The binder covered a mostly helical surface on a WYL domain-containing protein from Bacteroidota, where a hydrophobic patch lies beside a polar stretch running from a loop into a helix. The binder was a 119-residue nanobody, numbered here sequentially along its chain. All structures and outcomes below were predicted by a structural model and, though plausible, have not been checked by experiment.

Target sequence: MPFNKEASIRYMIIDSCLTDRYKPFPSIFDLMEKCEVRLGKQFSVSTIQKDIKAMKEDEELGYMAPIRYSRSEDGYYYADENYTIKKVPLNSDEIESLEFAAGIL

Starting nanobody: QVQLQESGGGLVQAGGSLRLSCAASGSTSSIDAMGWYRQAPGKLRELVAAIFNDGEPLYADSVKGRFTISRDNAKNTVYLQMNSLKAEDTAVYYCNASRDDRGIDIQYWGQGTQVTVSS

Backbone model:
Amino acid sequence: MPFNKEASIRYMIIDSCLTDRYKPFPSIFDLMEKCEVRLGKQFSVSTIQKDIKAMKEDEELGYMAPIRYSRSEDGYYYADENYTIKKVPLNSDEIESLEFAAGIL
Amino acid sequence: QVQLQESGGGLVQAGGSLRLSCAASGSTSSIDAMGWYRQAPGKLRELVAAIFNDGEPLYADSVKGRFTISRDNAKNTVYLQMNSLKAEDTAVYYCNASRDDRGIDIQYWGQGTQVTVSS
């Protein structure tokens, strides 16, 4: 499958939201907004929902992220407080592309 | 290619109700979600409500408990029932249909229908 650079950047943005200790339990609206701010385009709810599903379940992607939804907090969280996709190896092209395109500092 | 046709907008007094409809035609079998955005003058367009193919709804906090989204799959039509309308609900409401093709975001938009809530 061809590498999807934009989706990979969205995964990193979603991960940054899920690891943010100051604003826990981001809603899907929060995730959509953050992707829009960082990438300069409005993404559909379908795209963000499928990004979350891919991070959780896509064996080829390999994150197998422990993303859960809290009904009481009305938002997403990592069931493992120490989880981040940054601990899962990416090839150097993927890392360089994500950092450059997303303006990661 | 998908075409969206909206109807049901208009002028209503605060506390009143309206029902928006959006009929989808064309290559509709690949749509993952349909929904409604709104844009008030001088503001950014915001997602109001969406409904996924499995029937699961999603609502913005500002409309929860007042708006209900539903879908008639046989007609490829989504509805937005808007109750207890407030002046802040005044906006152009746009129907949206979306799909994600292996991370590629694809969206279709209606022309918009004006909703005006008088106080």

Initially, the nanobody's CDR2 and nearby framework lay against target I28, F29, M32, V45 and Q49, while CDR3 hydrogen-bonded to target S44, S46 and T47. Each round edited the best design so far, called the parent sequence.

## Round 1

R102I/D105F, both in CDR3, gave much lower predicted affinity than the parent sequence, with no reliable pose. Binder R102 had touched target M1 and N4, and D105 had hydrogen-bonded to target S44 and T47. Phenylalanine cannot make those side-chain bonds, a likely cost, although the two edits were not separated.

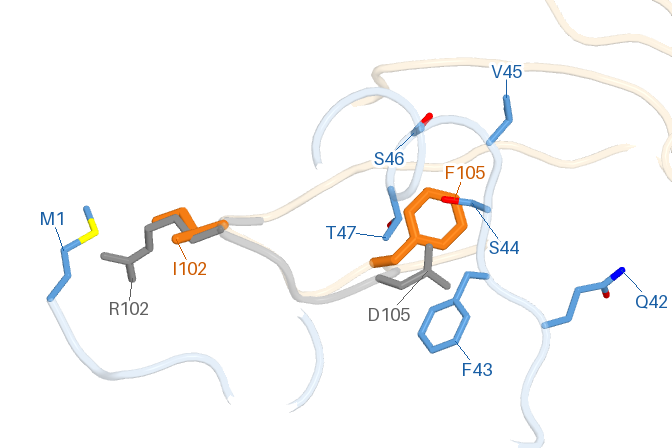
D105F and R102I overlaid on the parent pose near target M1, S44 and T47, with old side chains gray, new ones orange and target residues blue. Each close-up shows one of several predicted models, with close polar atoms joined by dashes; the description keeps to bonds found in a majority of the models.

## Round 2

L58V/D100K was a far poorer predicted binder and could not be placed confidently. Valine shortened a CDR2 side chain that had rested on target I28 and F29. Binder D100 had hydrogen-bonded to target T47 and lain against K50, so lysine there may have replaced charge attraction with repulsion.

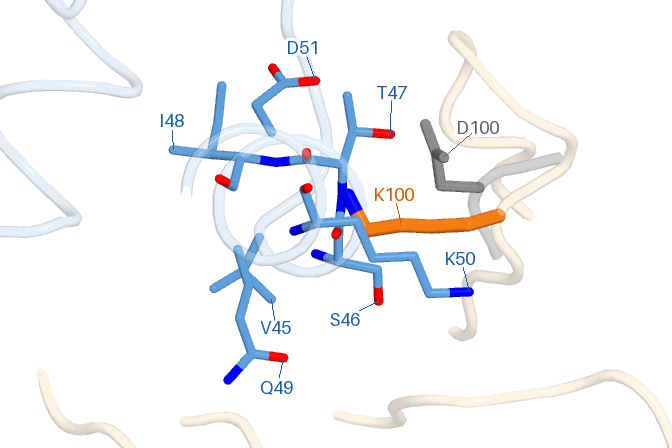
D100K overlaid on the parent pose beside target T47 and K50.

## Round 3

With F52W/G103N, predicted affinity was much higher, and this variant became the parent sequence. In CDR2, W52 kept the phenylalanine's contacts with target V45 and Q49 and also reached S46. In CDR3, N103 lay against target N4, whereas glycine had made a backbone hydrogen bond to target R10.

Binder S98 and D100 gained contacts with target S46, while the salt bridge from binder D32 to target K50 and the bond from binder R102 to target N4 disappeared. The larger ring may have covered the helix better, but neither edit was tested alone.

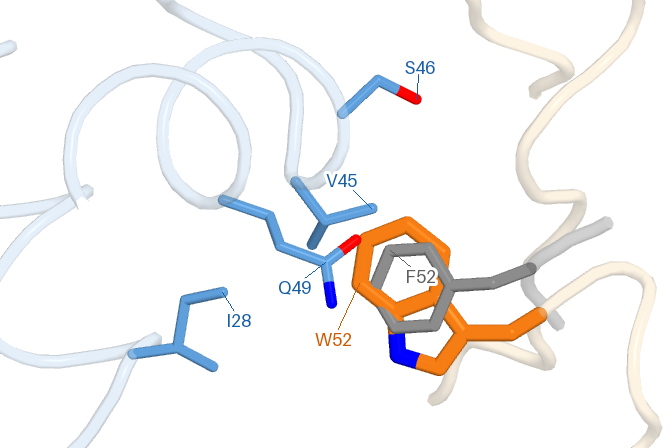
F52W among target I28, V45, S46 and Q49.

## Round 4

E56D/Y59L, in CDR2, scored far below the parent sequence and left the pose uncertain. Binder E56 had made no steady target contact, and Y59 had only grazed target F29. These contacts do not explain the loss.

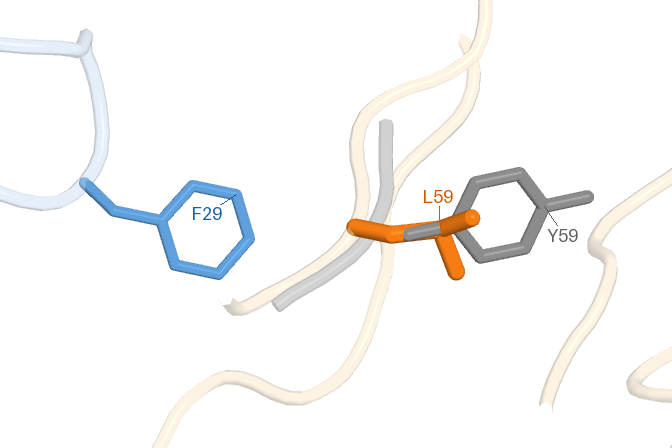
Y59L near target F29.

## Round 5

By the model, W52V/S98G was much less likely to bind, and no dependable pose emerged. Valine probably could not span target V45, S46 and Q49 as tryptophan had. Glycine removed the hydroxyl with which binder S98 had bonded to target S46, and may also have loosened CDR3.

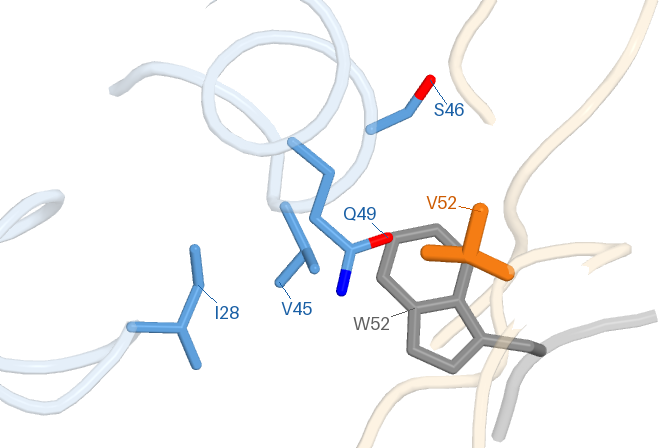
W52V with target I28, V45, S46 and Q49.

## Round 6

Predicted affinity fell sharply with D32S/D105Y, which had no clear placement. Binder D32, in CDR1, had hydrogen-bonded to target S46, a bond that the shorter serine might not reach. Tyrosine was probably too bulky to reproduce the close bonds of binder D105 with target S44 and T47.

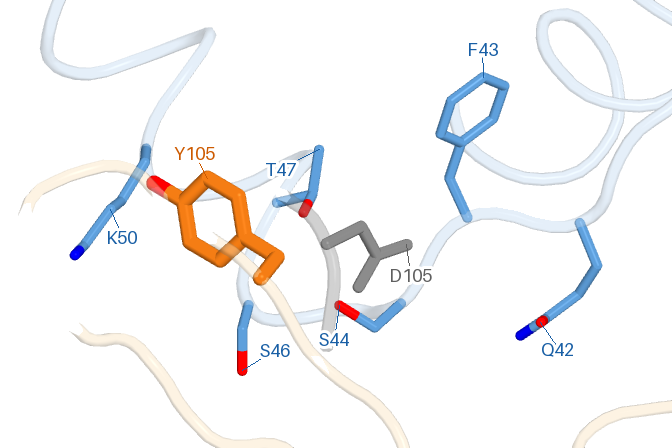
D105Y overlaid on the parent pose near target S44 and T47.

## Round 7

D100Q/D105Q also scored far below the parent sequence, without a settled pose. Both binder aspartates had hydrogen-bonded to target T47. Glutamine is polar but longer and uncharged, so the result suggests that polarity alone was insufficient at one or both positions.

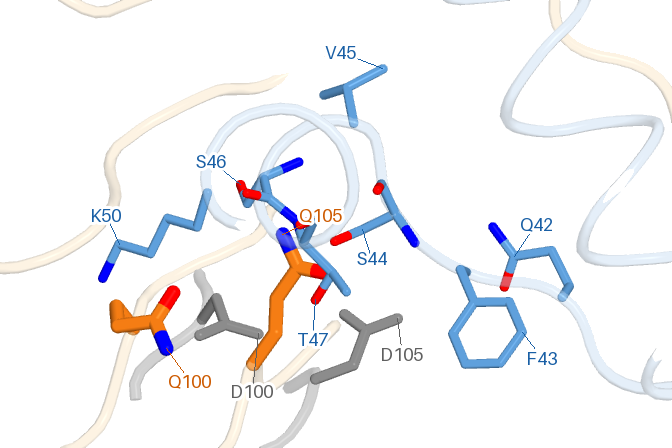
D105Q and D100Q overlaid on the parent pose around target S44, T47 and K50.

## Round 8

Y59F/S98D was a much poorer predicted binder, and its position on the target was unresolved. Phenylalanine removed a hydroxyl from a binder residue that scarcely reached target F29. Aspartate replaced a neutral hydrogen-bond partner of target S46 and added a charge near binder D100 and D105, which may have been unfavorable.

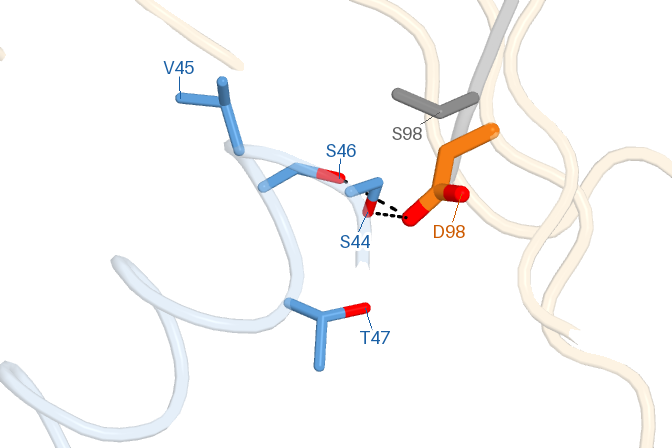
S98D beside target S44, V45, S46 and T47.

## Round 9

The model rated L58Y/D100E far less likely to bind and found no trustworthy pose. Tyrosine may have crowded target I28 and F29, where leucine had fitted. Glutamate kept the charge at binder position 100, but its extra length could have disturbed the bond to target T47.

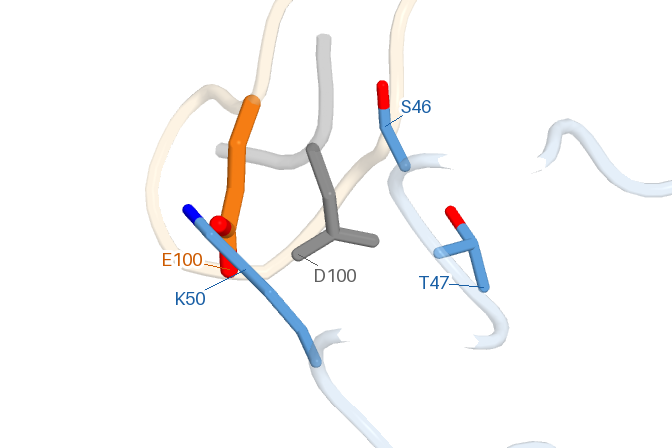
D100E overlaid on the parent pose near target S46, T47 and K50.

## Round 10

For D100Y/Q107I, predicted affinity was much lower and the pose was undefined. Tyrosine removed the acid beside target T47 and K50. Isoleucine could not supply the hydrogen bond from binder Q107, in CDR3, to target Q42. Either loss could have mattered.

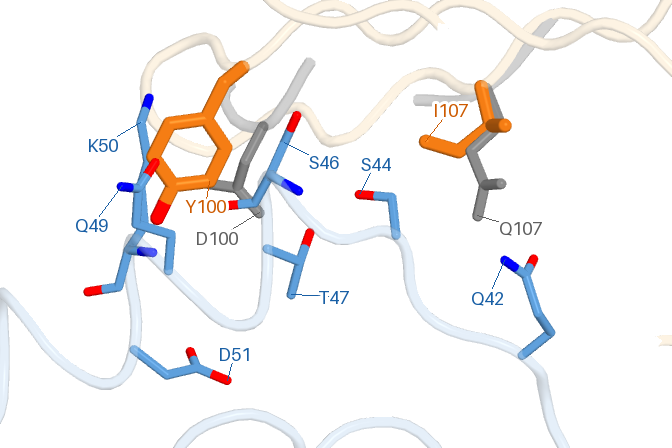
Q107I and D100Y overlaid on the parent pose near target Q42, S44, T47 and K50.

## Round 11

M34T/Y59N scored above the parent sequence and replaced it. Binder position 34, in CDR1, had no steady target contact before or after, and N59 only brushed target F29, as tyrosine had. The contacts do not account for the gain, which may have come from within the nanobody.

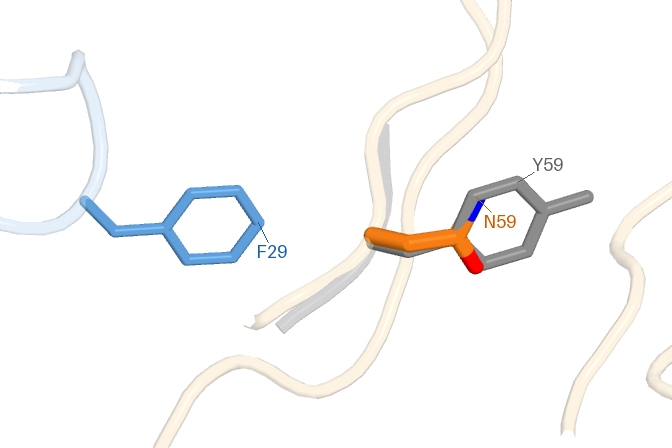
Y59N near target F29.

## Round 12

S98N/R99Y, in CDR3, was a better predicted binder and was carried forward. Binder N98 kept the serine's hydrogen bonds to target S46, added one to that residue's backbone, and lay against target S44. Y99, like the arginine, hardly touched S46. Binder L58 gained contact with target V45, while binder D32 and D100 no longer pressed against S46.

An amide can both donate and accept hydrogen bonds, making N98 a plausible contributor, although its effect was not isolated from that of Y99.

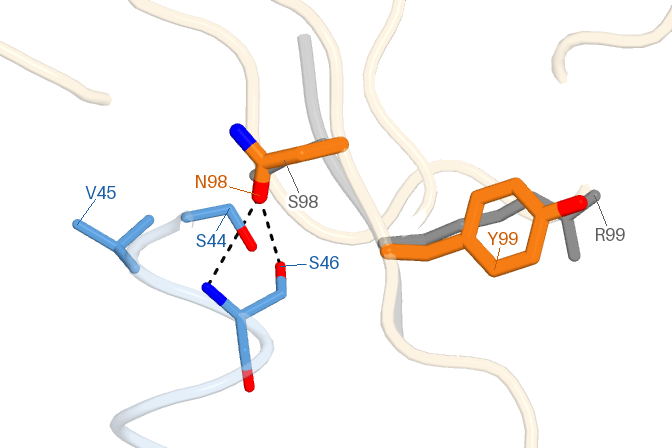
S98N and R99Y beside target S44, V45 and S46.

## Round 13

A50S/L58P, in CDR2, had much lower predicted affinity and no convincing pose. Binder A50 had lain at the fringe of target V45, and serine added polarity there. Proline probably gave up some of leucine's packing with target I28, F29 and V45, and may have strained the backbone.

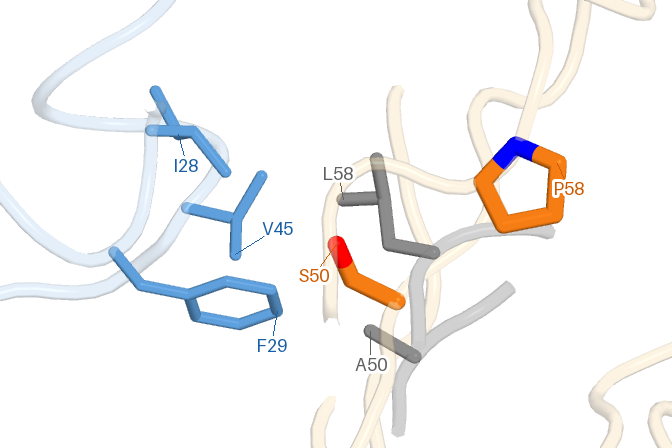
L58P and A50S near target I28, F29 and V45.

## Round 14

Y99D/Q107T was far less likely to bind, by the model, and could not be positioned reliably. Binder Y99 had made little contact with target S46, but aspartate added another acid to CDR3. Threonine may have been too short to keep glutamine's bond to target Q42 and its contact with S44.

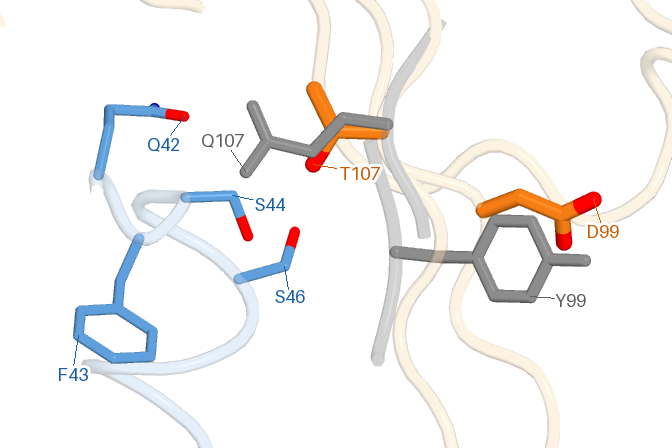
Q107T and Y99D overlaid on the parent pose near target Q42, S44 and S46.

## Round 15

A50K/R102S scored far below the parent sequence, again with an uncertain pose. Lysine introduced a long, charged side chain near hydrophobic target V45, where there may have been little room. Binder R102 no longer had a steady target contact, so its replacement offers no direct explanation.

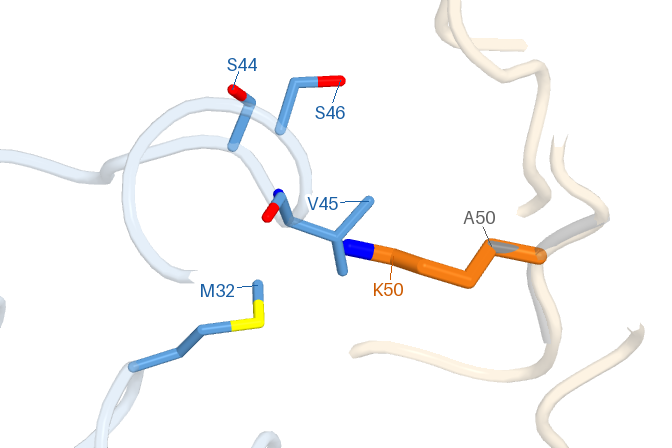
A50K overlaid on the parent pose near target M32 and V45.

## Round 16

Predicted affinity was much lower for D32N/N59V, which lacked a confident placement. Asparagine removed a negative charge in CDR1, and valine removed an amide in CDR2. Binder D32 and N59 had only skimmed target S46 and F29, respectively, so the contacts leave this result unexplained.

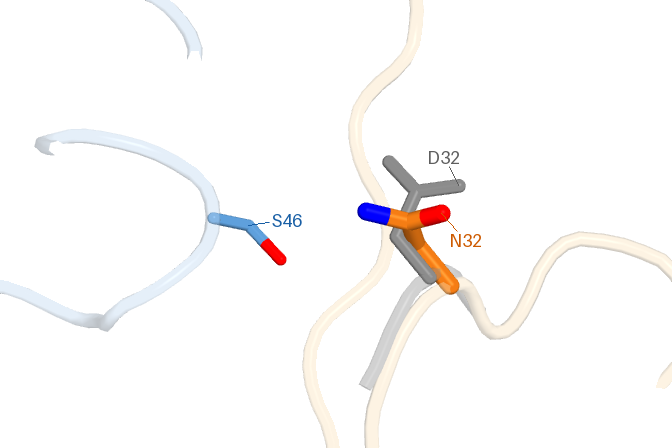
D32N overlaid on the parent pose beside target S46.

## The final design

The best design came from round 12 and carried M34T/F52W/Y59N/S98N/R99Y/G103N. It was a far better predicted binder than the starting nanobody, with a confidently modelled interface.

Final nanobody: QVQLQESGGGLVQAGGSLRLSCAASGSTSSIDATGWYRQAPGKLRELVAAIWNDGEPLNADSVKGRFTISRDNAKNTVYLQMNSLKAEDTAVYYCNANYDDRNIDIQYWGQGTQVTVSS

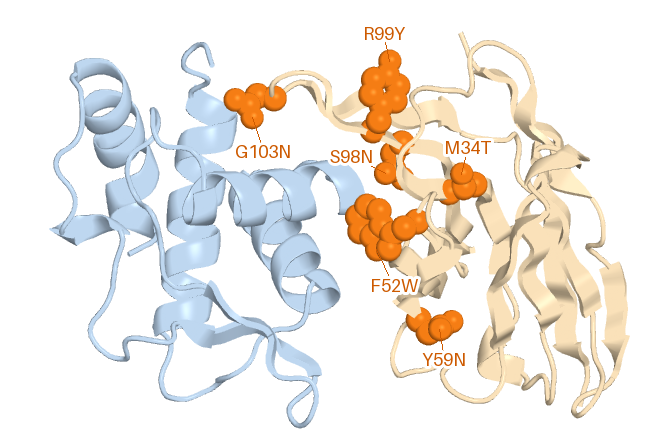
The final complex, with the target pale blue, the binder pale orange and side chains that differ from the start as orange spheres.

## What the target wants from a binder

The predictions favored hydrophobic cover for target I28, F29, M32 and V45, supplied by binder L47, L58 and A60, with a large aromatic, W52, across target V45, S46 and Q49. Along the polar stretch, they favored a neutral amide at binder position 98 for target S46, short acids at 100 and 105 for target S44, T47 and K50, and glutamine at 107 for target Q42. In the final model, binder Y37 also bonded to target Q42, binder N103 to target K50, and binder K64 formed a salt bridge with target D74.

The predictions disfavored replacing binder D100, D105, L58 or Q107, shrinking W52, adding acids at 98 or 99, and putting polar side chains at 50. Variants that changed D32 also fared badly, despite its sparse final contacts. Because every edit came in a pair, these preferences are inferences about each position, and none was established by a single edit.